Scientist: An exposed leucine sits among the small and polar side chains of a beta sheet on our target, the Endospore appendages core domain-containing protein from Bacillaceae. The design is a 74-residue helical minibinder.

The target sequence is: MCVSQGISGNCCCCPPAQLFQEKICGNFGPNNSVVVWTAFDVDDYVQGTFEIFNSASSTGNAAILITGVQSSFTTATPPGFSRAFSARLPIAFQIGSPSNTSGTFCITLYKRIRA

The starting binder is: SEKERLAQELENLIEEMKKLVKKDPSSKVFLRIFYEFRDLVDDTDDIWRIIMIVDQAEFFVKRVEKKVAELENN

In silico complex, binder last:
């Protein structure tokens, strides 16, 4: 709700930033280390959400690496668990799975569109 | 040990990236990422995390090598 009473001039709200959303989902399988996504340029994306589900039938943890311009981190997801992580300025997402370890992933990415 | 072998591989990749950044300073961000990778390797005994880190470092070295080769042809 915008109320301009008592405000002079041609002042208006700044236009919202235009964001383009990309979503990528897929599977990961056993005995594999895969970069499932990478940005072409290091500043292509403003934000990303990285989701992983390790199947309950898995015998091992699904390891992930999220690489970003400012910071990177790695963690492991036990069988039967889902994890979601937000990262700024993401560059790459990689999944490492030992034997008998599989599941799914989804990546939601946001990039700023400039005129 | 396998961790020590992979950690040495990462050190080799860091040295390769240093050479590449001298030729293409715009790639300097990857050195900072690689130093962070070194810390991540040191902080874990999970071989799959270490494998992922080394694989991704190699991936980025190859990407920057291609970029540098294009610059040298110009």
């Amino acid at each position: 709700m915008c109320v301009s009473q008592g405000i002079s001039g041609n002042c208006c709200c700044c236009p919202p930033a235009q964001l383009f959303q990309e979503k990528i989902c897929g599977n990961f399988g056993p005995n594999n280390s895969v970069v499932v996504w990478t940005a072409f340029d290091v500043d292509d994306y403003v934000q990303g959400t990285f989701e992983i589900f390790n199947s309950a039938s898995s015998t091992g943890n699904a390891a992930i690496l999220i690489t970003g311009v400012q910071s990177s981190f790695t963690t492991a997801t036990p069988p039967g668990f889902s994890r979601a992580f937000s990262a700024r300025l993401p560059i790459a997402f990689q999944i490492g799975s030992p034997s008998n370890t599989s599941g799914t992933f989804c990546i939601t990415l946001y990039k700023r569109i400039r005129a | 040990s396998e961790k020590e072998r992979l950690a040495q591989e990462l050190e080799n990749l860091i040295e390769e990236m240093k050479k590449l950044v001298k030729k293409d300073p715009s790639s300097k961000v990857f050195l900072r990422i690689f130093y962070e990778f070194r810390d991540l390797v040191d902080d874990t005994d999970d071989i799959w995390r270490i494998i992922m880190i080394v694989d991704q470092a190699e991936f980025f070295v190859k990407r920057v090598e291609k970029k540098v080769a294009e610059l040298e042809n110009n």

How do they meet?

Colleague: Every structure and binding outcome here is a model's prediction, with no experimental measurement behind it. That leucine is target L65, touched by F37 from the binder's second helix and by M52, I53 and Q56 from its third. Both helices lie against the target's strands and reach the neighbouring loops.

Scientist: What does E36L do in the second helix?

Colleague: Predicted affinity is lower than for the starting design. Binder E36 rests against target loop residues S71 and S72 and hydrogen-bonds to both the side chain and backbone of S72. Leucine keeps only the S71 contact, so the lost bonds are the likely cost.

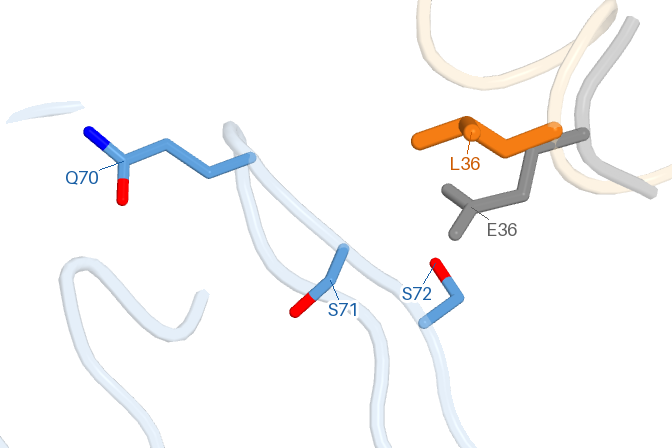
E36L beside target S71 and S72, with the old side chain gray, the new one orange and target residues blue. Dashes in these pictures mark polar contacts in a single prediction; only those that persist from model to model count as bonds in the text.

Scientist: And Q56E, in the third helix?

Colleague: The calculation disfavors it. Glutamate still touches target L65 and bonds to T67, but loses the bond to Q94. Unlike glutamine, its charged side chain cannot donate a hydrogen bond, which may be the reason.

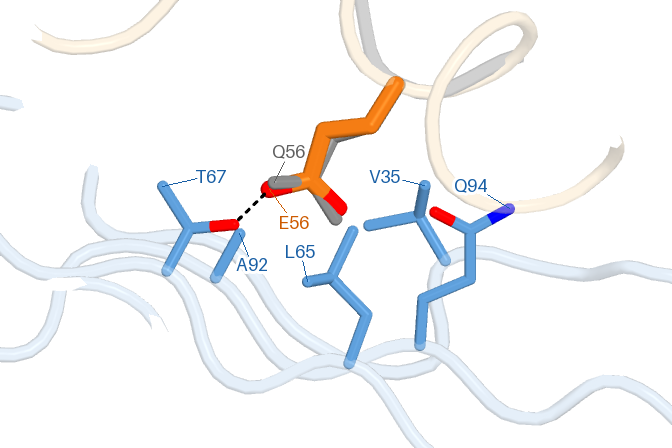
Q56E with target L65, T67 and Q94.

Scientist: What about F30M, in the second helix?

Colleague: Predicted affinity is about the same, so the starting design remains the current lead. The ring rests on target V42, whereas methionine only grazes V42 and I91. Binder F60 gains contact with target A92, while binder R63 loses its bond to the backbone of target F40. These changes may offset each other.

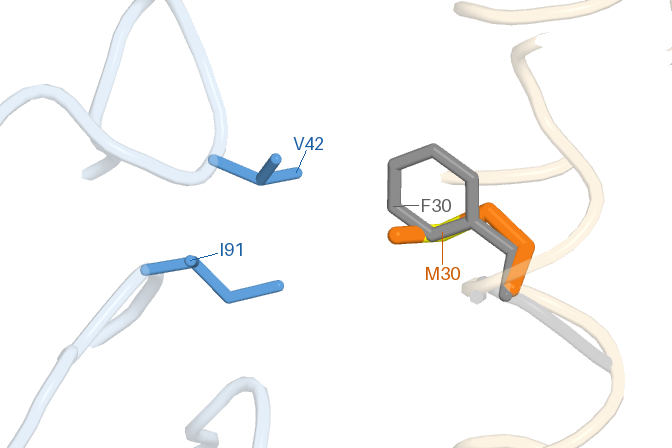
F30M near target V42 and I91.

Scientist: How does M52F fare in the third helix?

Colleague: It is predicted to weaken binding greatly. M52 spans two target strands, A63 to L65 and Q94 to G96, and its backbone bonds to Q94. Phenylalanine loses that bond and the L65 contact, and binder Q56 loses its bonds too. A rigid ring probably cannot settle where the flexible chain does.

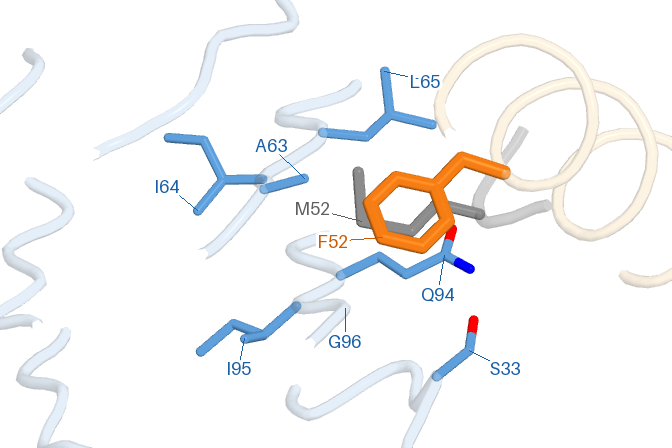
M52F with target A63 to L65 and Q94 to G96.

Scientist: Back in the second helix, what happens with I33N?

Colleague: Predicted affinity is far lower. Asparagine keeps isoleucine's contact with target T67 and adds a bond to the G68 backbone, while binder M52 loses touch with target G96. The new bond apparently cannot repay the loss of a nonpolar side chain.

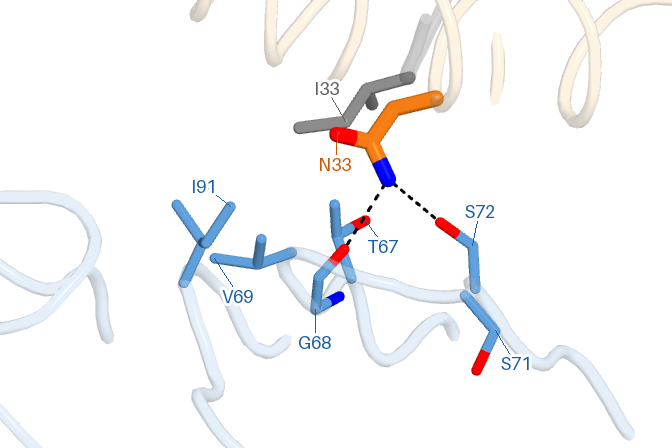
I33N beside target T67 and G68.

Scientist: And R49N, in the third helix?

Colleague: This candidate is disfavored by the calculation. Arginine lies along target T74 and T75, and asparagine replaces that packing with a hydrogen bond to T74. Arginine's carbon stem may be the useful part.

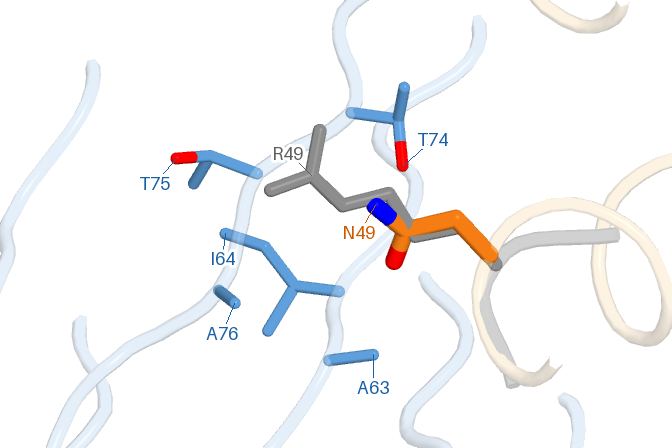
R49N beside target T74 and T75.

Scientist: What does I33S give?

Colleague: Much weaker predicted binding. Serine only brushes target T67 and G68, and new contacts from binder V29 and F60 to target V42 and A92, respectively, do not compensate. Together with asparagine, this suggests the position prefers hydrophobic bulk.

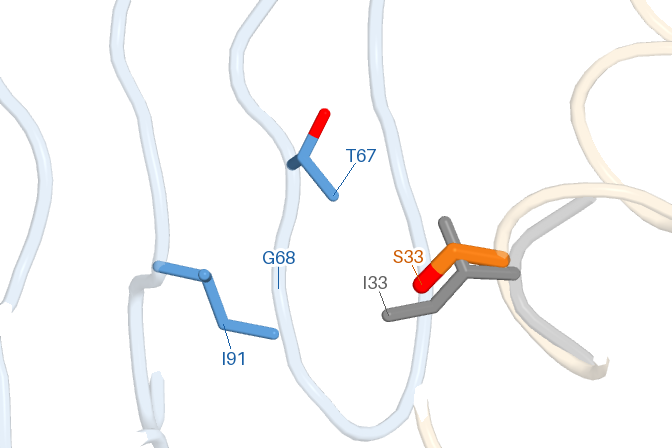
I33S with target T67, G68 and I91.

Scientist: How about M52E?

Colleague: The calculation strongly disfavors it. Glutamate keeps methionine's contacts and adds bonds to the target backbone at I64, L65 and G96, though binder Q56 loses its bond to target T67. The contacts alone don't explain so large a drop. Stripping water from a charged group plausibly costs more than those bonds return.

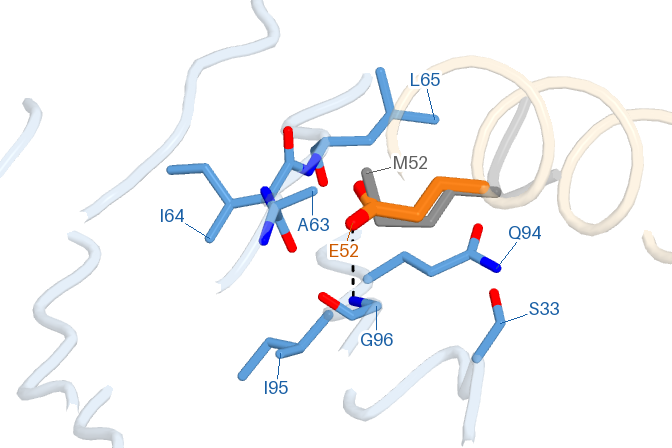
M52E among target I64, L65, Q94 and G96.

Scientist: What comes of Q56K?

Colleague: Predicted affinity is higher, and this candidate becomes the current lead. Lysine leaves target L65 and T67, lies against A92 and Q94, and hydrogen-bonds to T38. Binder R32 also gains a bond to the backbone of target G68. Meanwhile binder I33, F37 and D55 lose their links to target T67, L65 and S33, respectively. A long carbon chain tipped with a donor seems worth that trade.

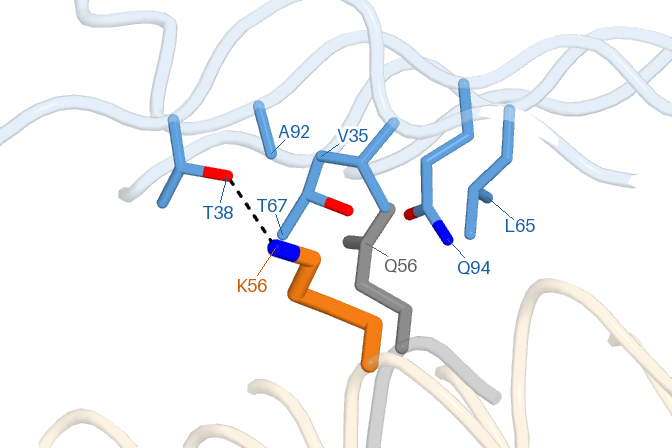
Q56K with target T38, L65, T67, A92 and Q94.

Scientist: With K56 carried forward, what does M52V do?

Colleague: It is predicted to weaken binding sharply. Valine keeps the packing and backbone bond at target Q94 but loses methionine's other partners. Binder I33, F37 and D55 recover their earlier contacts, and R32 loses its new bond. Valine looks too short to bridge the strands.

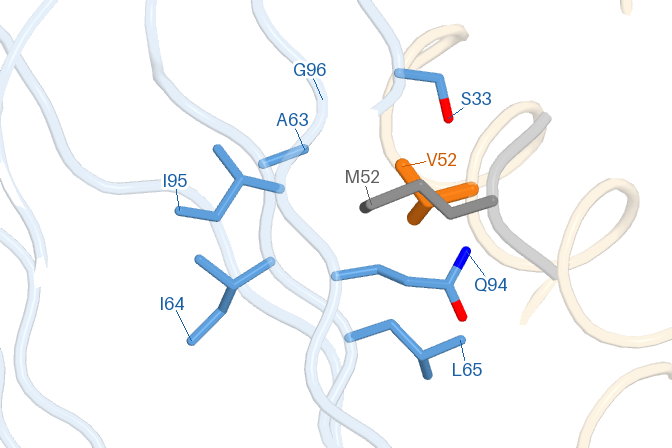
M52V with target A63, L65 and Q94.

Scientist: And R49K?

Colleague: Predicted affinity is essentially unchanged, and the mutation is not kept. Lysine covers target T74 and T75 as arginine does, consistent with their similar carbon stems doing the work.

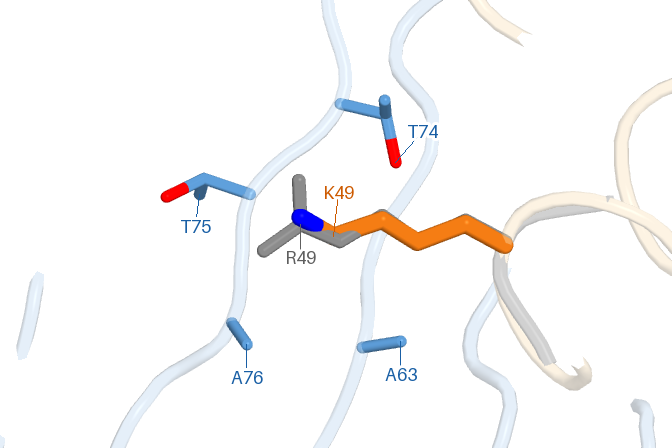
R49K beside target T74 and T75.

Scientist: What about R49Y?

Colleague: It is heavily disfavored by the calculation. The binder cannot be placed reliably, so there are no new contacts to interpret. A broad ring may fit poorly where arginine lies along the target's threonines, but that is conjecture.

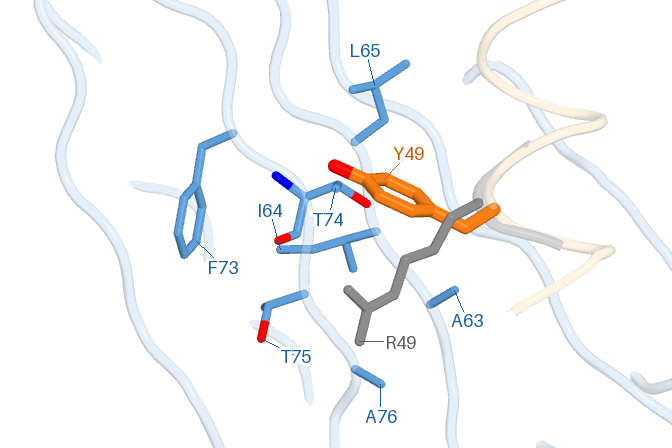
R49Y laid onto the earlier design's pose, near target A63, T74 and T75.

Scientist: How does M52R turn out?

Colleague: Predicted affinity falls a long way, again without a dependable bound arrangement. As with glutamate, the trouble may be a charge in the spot methionine fills between the target strands.

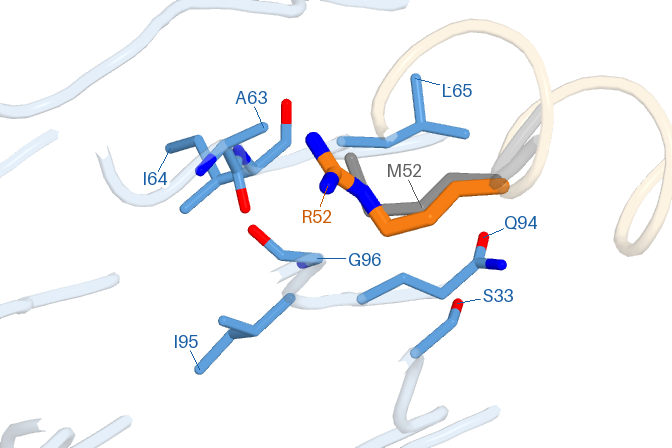
M52R superimposed on the earlier design's pose, with target L65, Q94 and G96.

Scientist: Further along the third helix, what does R63E do?

Colleague: It is predicted to weaken binding. Arginine bonds to the backbone of target loop residues A39 and F40, presumably through their carbonyl oxygens. Glutamate cannot donate to those and makes no lasting contact. Binder F59 also comes away from target T38.

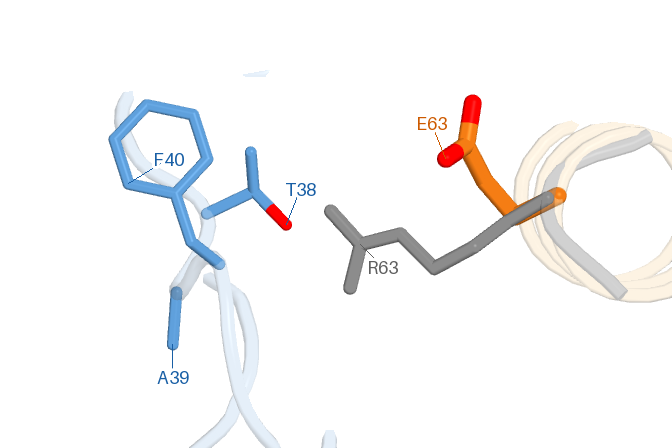
R63E near target T38, A39 and F40.

Scientist: What about M52F now that the current lead has K56?

Colleague: Predicted affinity is again far lower. This time no trustworthy pose emerges to compare with methionine's. The ring is disfavored with either residue at binder position 56, so disturbing Q56 is probably not the whole explanation.

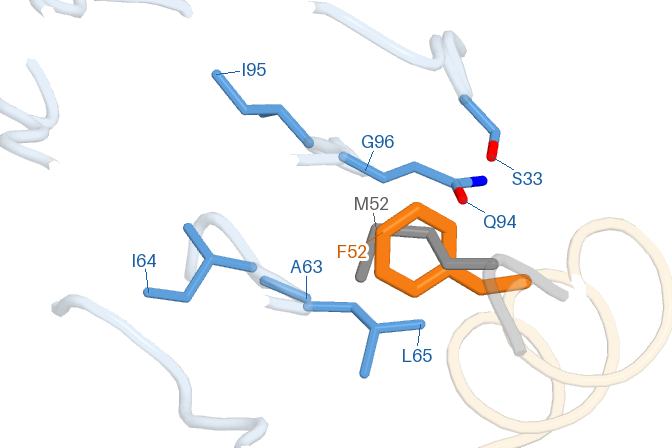
M52F with target A63, L65, Q94 and G96.

Scientist: And R49I?

Colleague: The calculation favors it, making Q56K+R49I the current lead. Isoleucine keeps target T74 and exchanges T75 for A63, although binder L40 loses its contact with T74. A compact aliphatic group probably suits the methyl groups of alanine and threonine. That fits the long stems being tolerated, while polar asparagine and bulky tyrosine are disfavored.

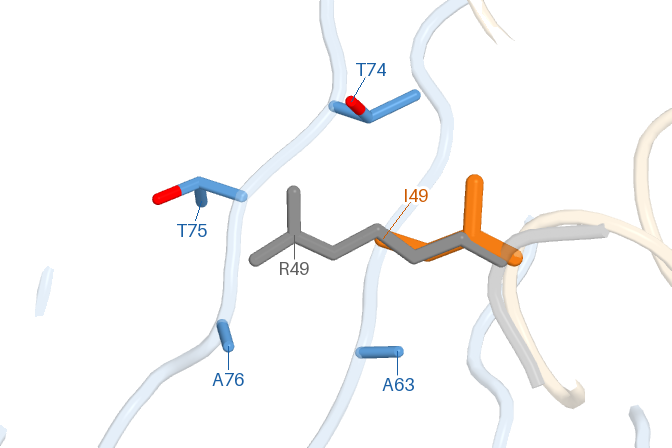
R49I beside target A63, T74 and T75.

Scientist: How does M52V behave on that background?

Colleague: Predicted affinity is lower than the current lead's. Of methionine's contacts, only the backbone bond to target Q94 survives. Binder I33, F37 and I49 pick up target T67, L65 and T75, respectively, which may soften the loss but does not cancel it.

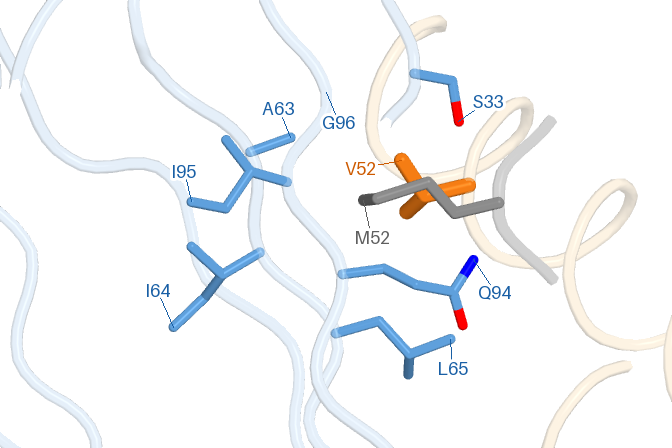
M52V near target L65, Q94 and G96.

Scientist: What does K56T do?

Colleague: It is predicted to weaken binding substantially. Threonine touches target L65 and bonds to Q94, but gives up lysine's T38 bond and A92 contact. Binder I33, F37 and D55 regain their starting contacts, while I49 loses target A63. Threonine can donate a hydrogen bond, so what it lacks is probably reach.

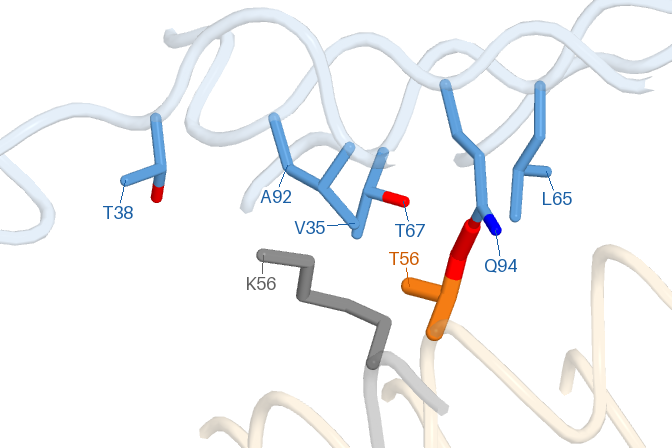
K56T with target T38, L65, A92 and Q94.

Scientist: Which design comes out best overall?

Colleague: Q56K+R49I, which has higher predicted affinity than the start and a confidently modelled interface.

Its sequence is: SEKERLAQELENLIEEMKKLVKKDPSSKVFLRIFYEFRDLVDDTDDIWIIIMIVDKAEFFVKRVEKKVAELENN

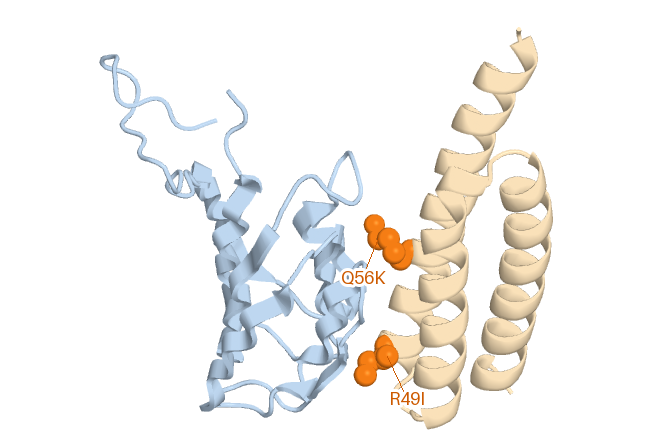
The final complex, with the target pale blue, the binder pale orange and the side chains changed by Q56K+R49I as orange spheres.

Scientist: So what does this target want from a binder?

Colleague: The predictions favor a third helix with well-fitted nonpolar side chains against the sheet. Binder position 52 is best served by flexible, uncharged methionine, reaching the target strands that carry L65 and Q94. Position 49 favors compact isoleucine against target A63 and T74. Long hydrogen-bond donors are preferred further along, with K56 reaching target T38 and R63 the backbone of target A39 and F40.

On the second helix, they favor a hydrophobic residue at 33 and glutamate at 36 for target S72, while 30 accepts phenylalanine or methionine. Binder F37, W48, I53, F59 and F60 add modelled packing, though no candidate tests them.

The calculations argue against a charge, a ring or a short branch at 52, tyrosine or asparagine at 49, small polar residues at 33, leucine at 36, threonine at 56, and glutamate at 56 or 63. At positions 33, 49 and 52, gaining a hydrogen bond at the expense of nonpolar character lowers predicted affinity.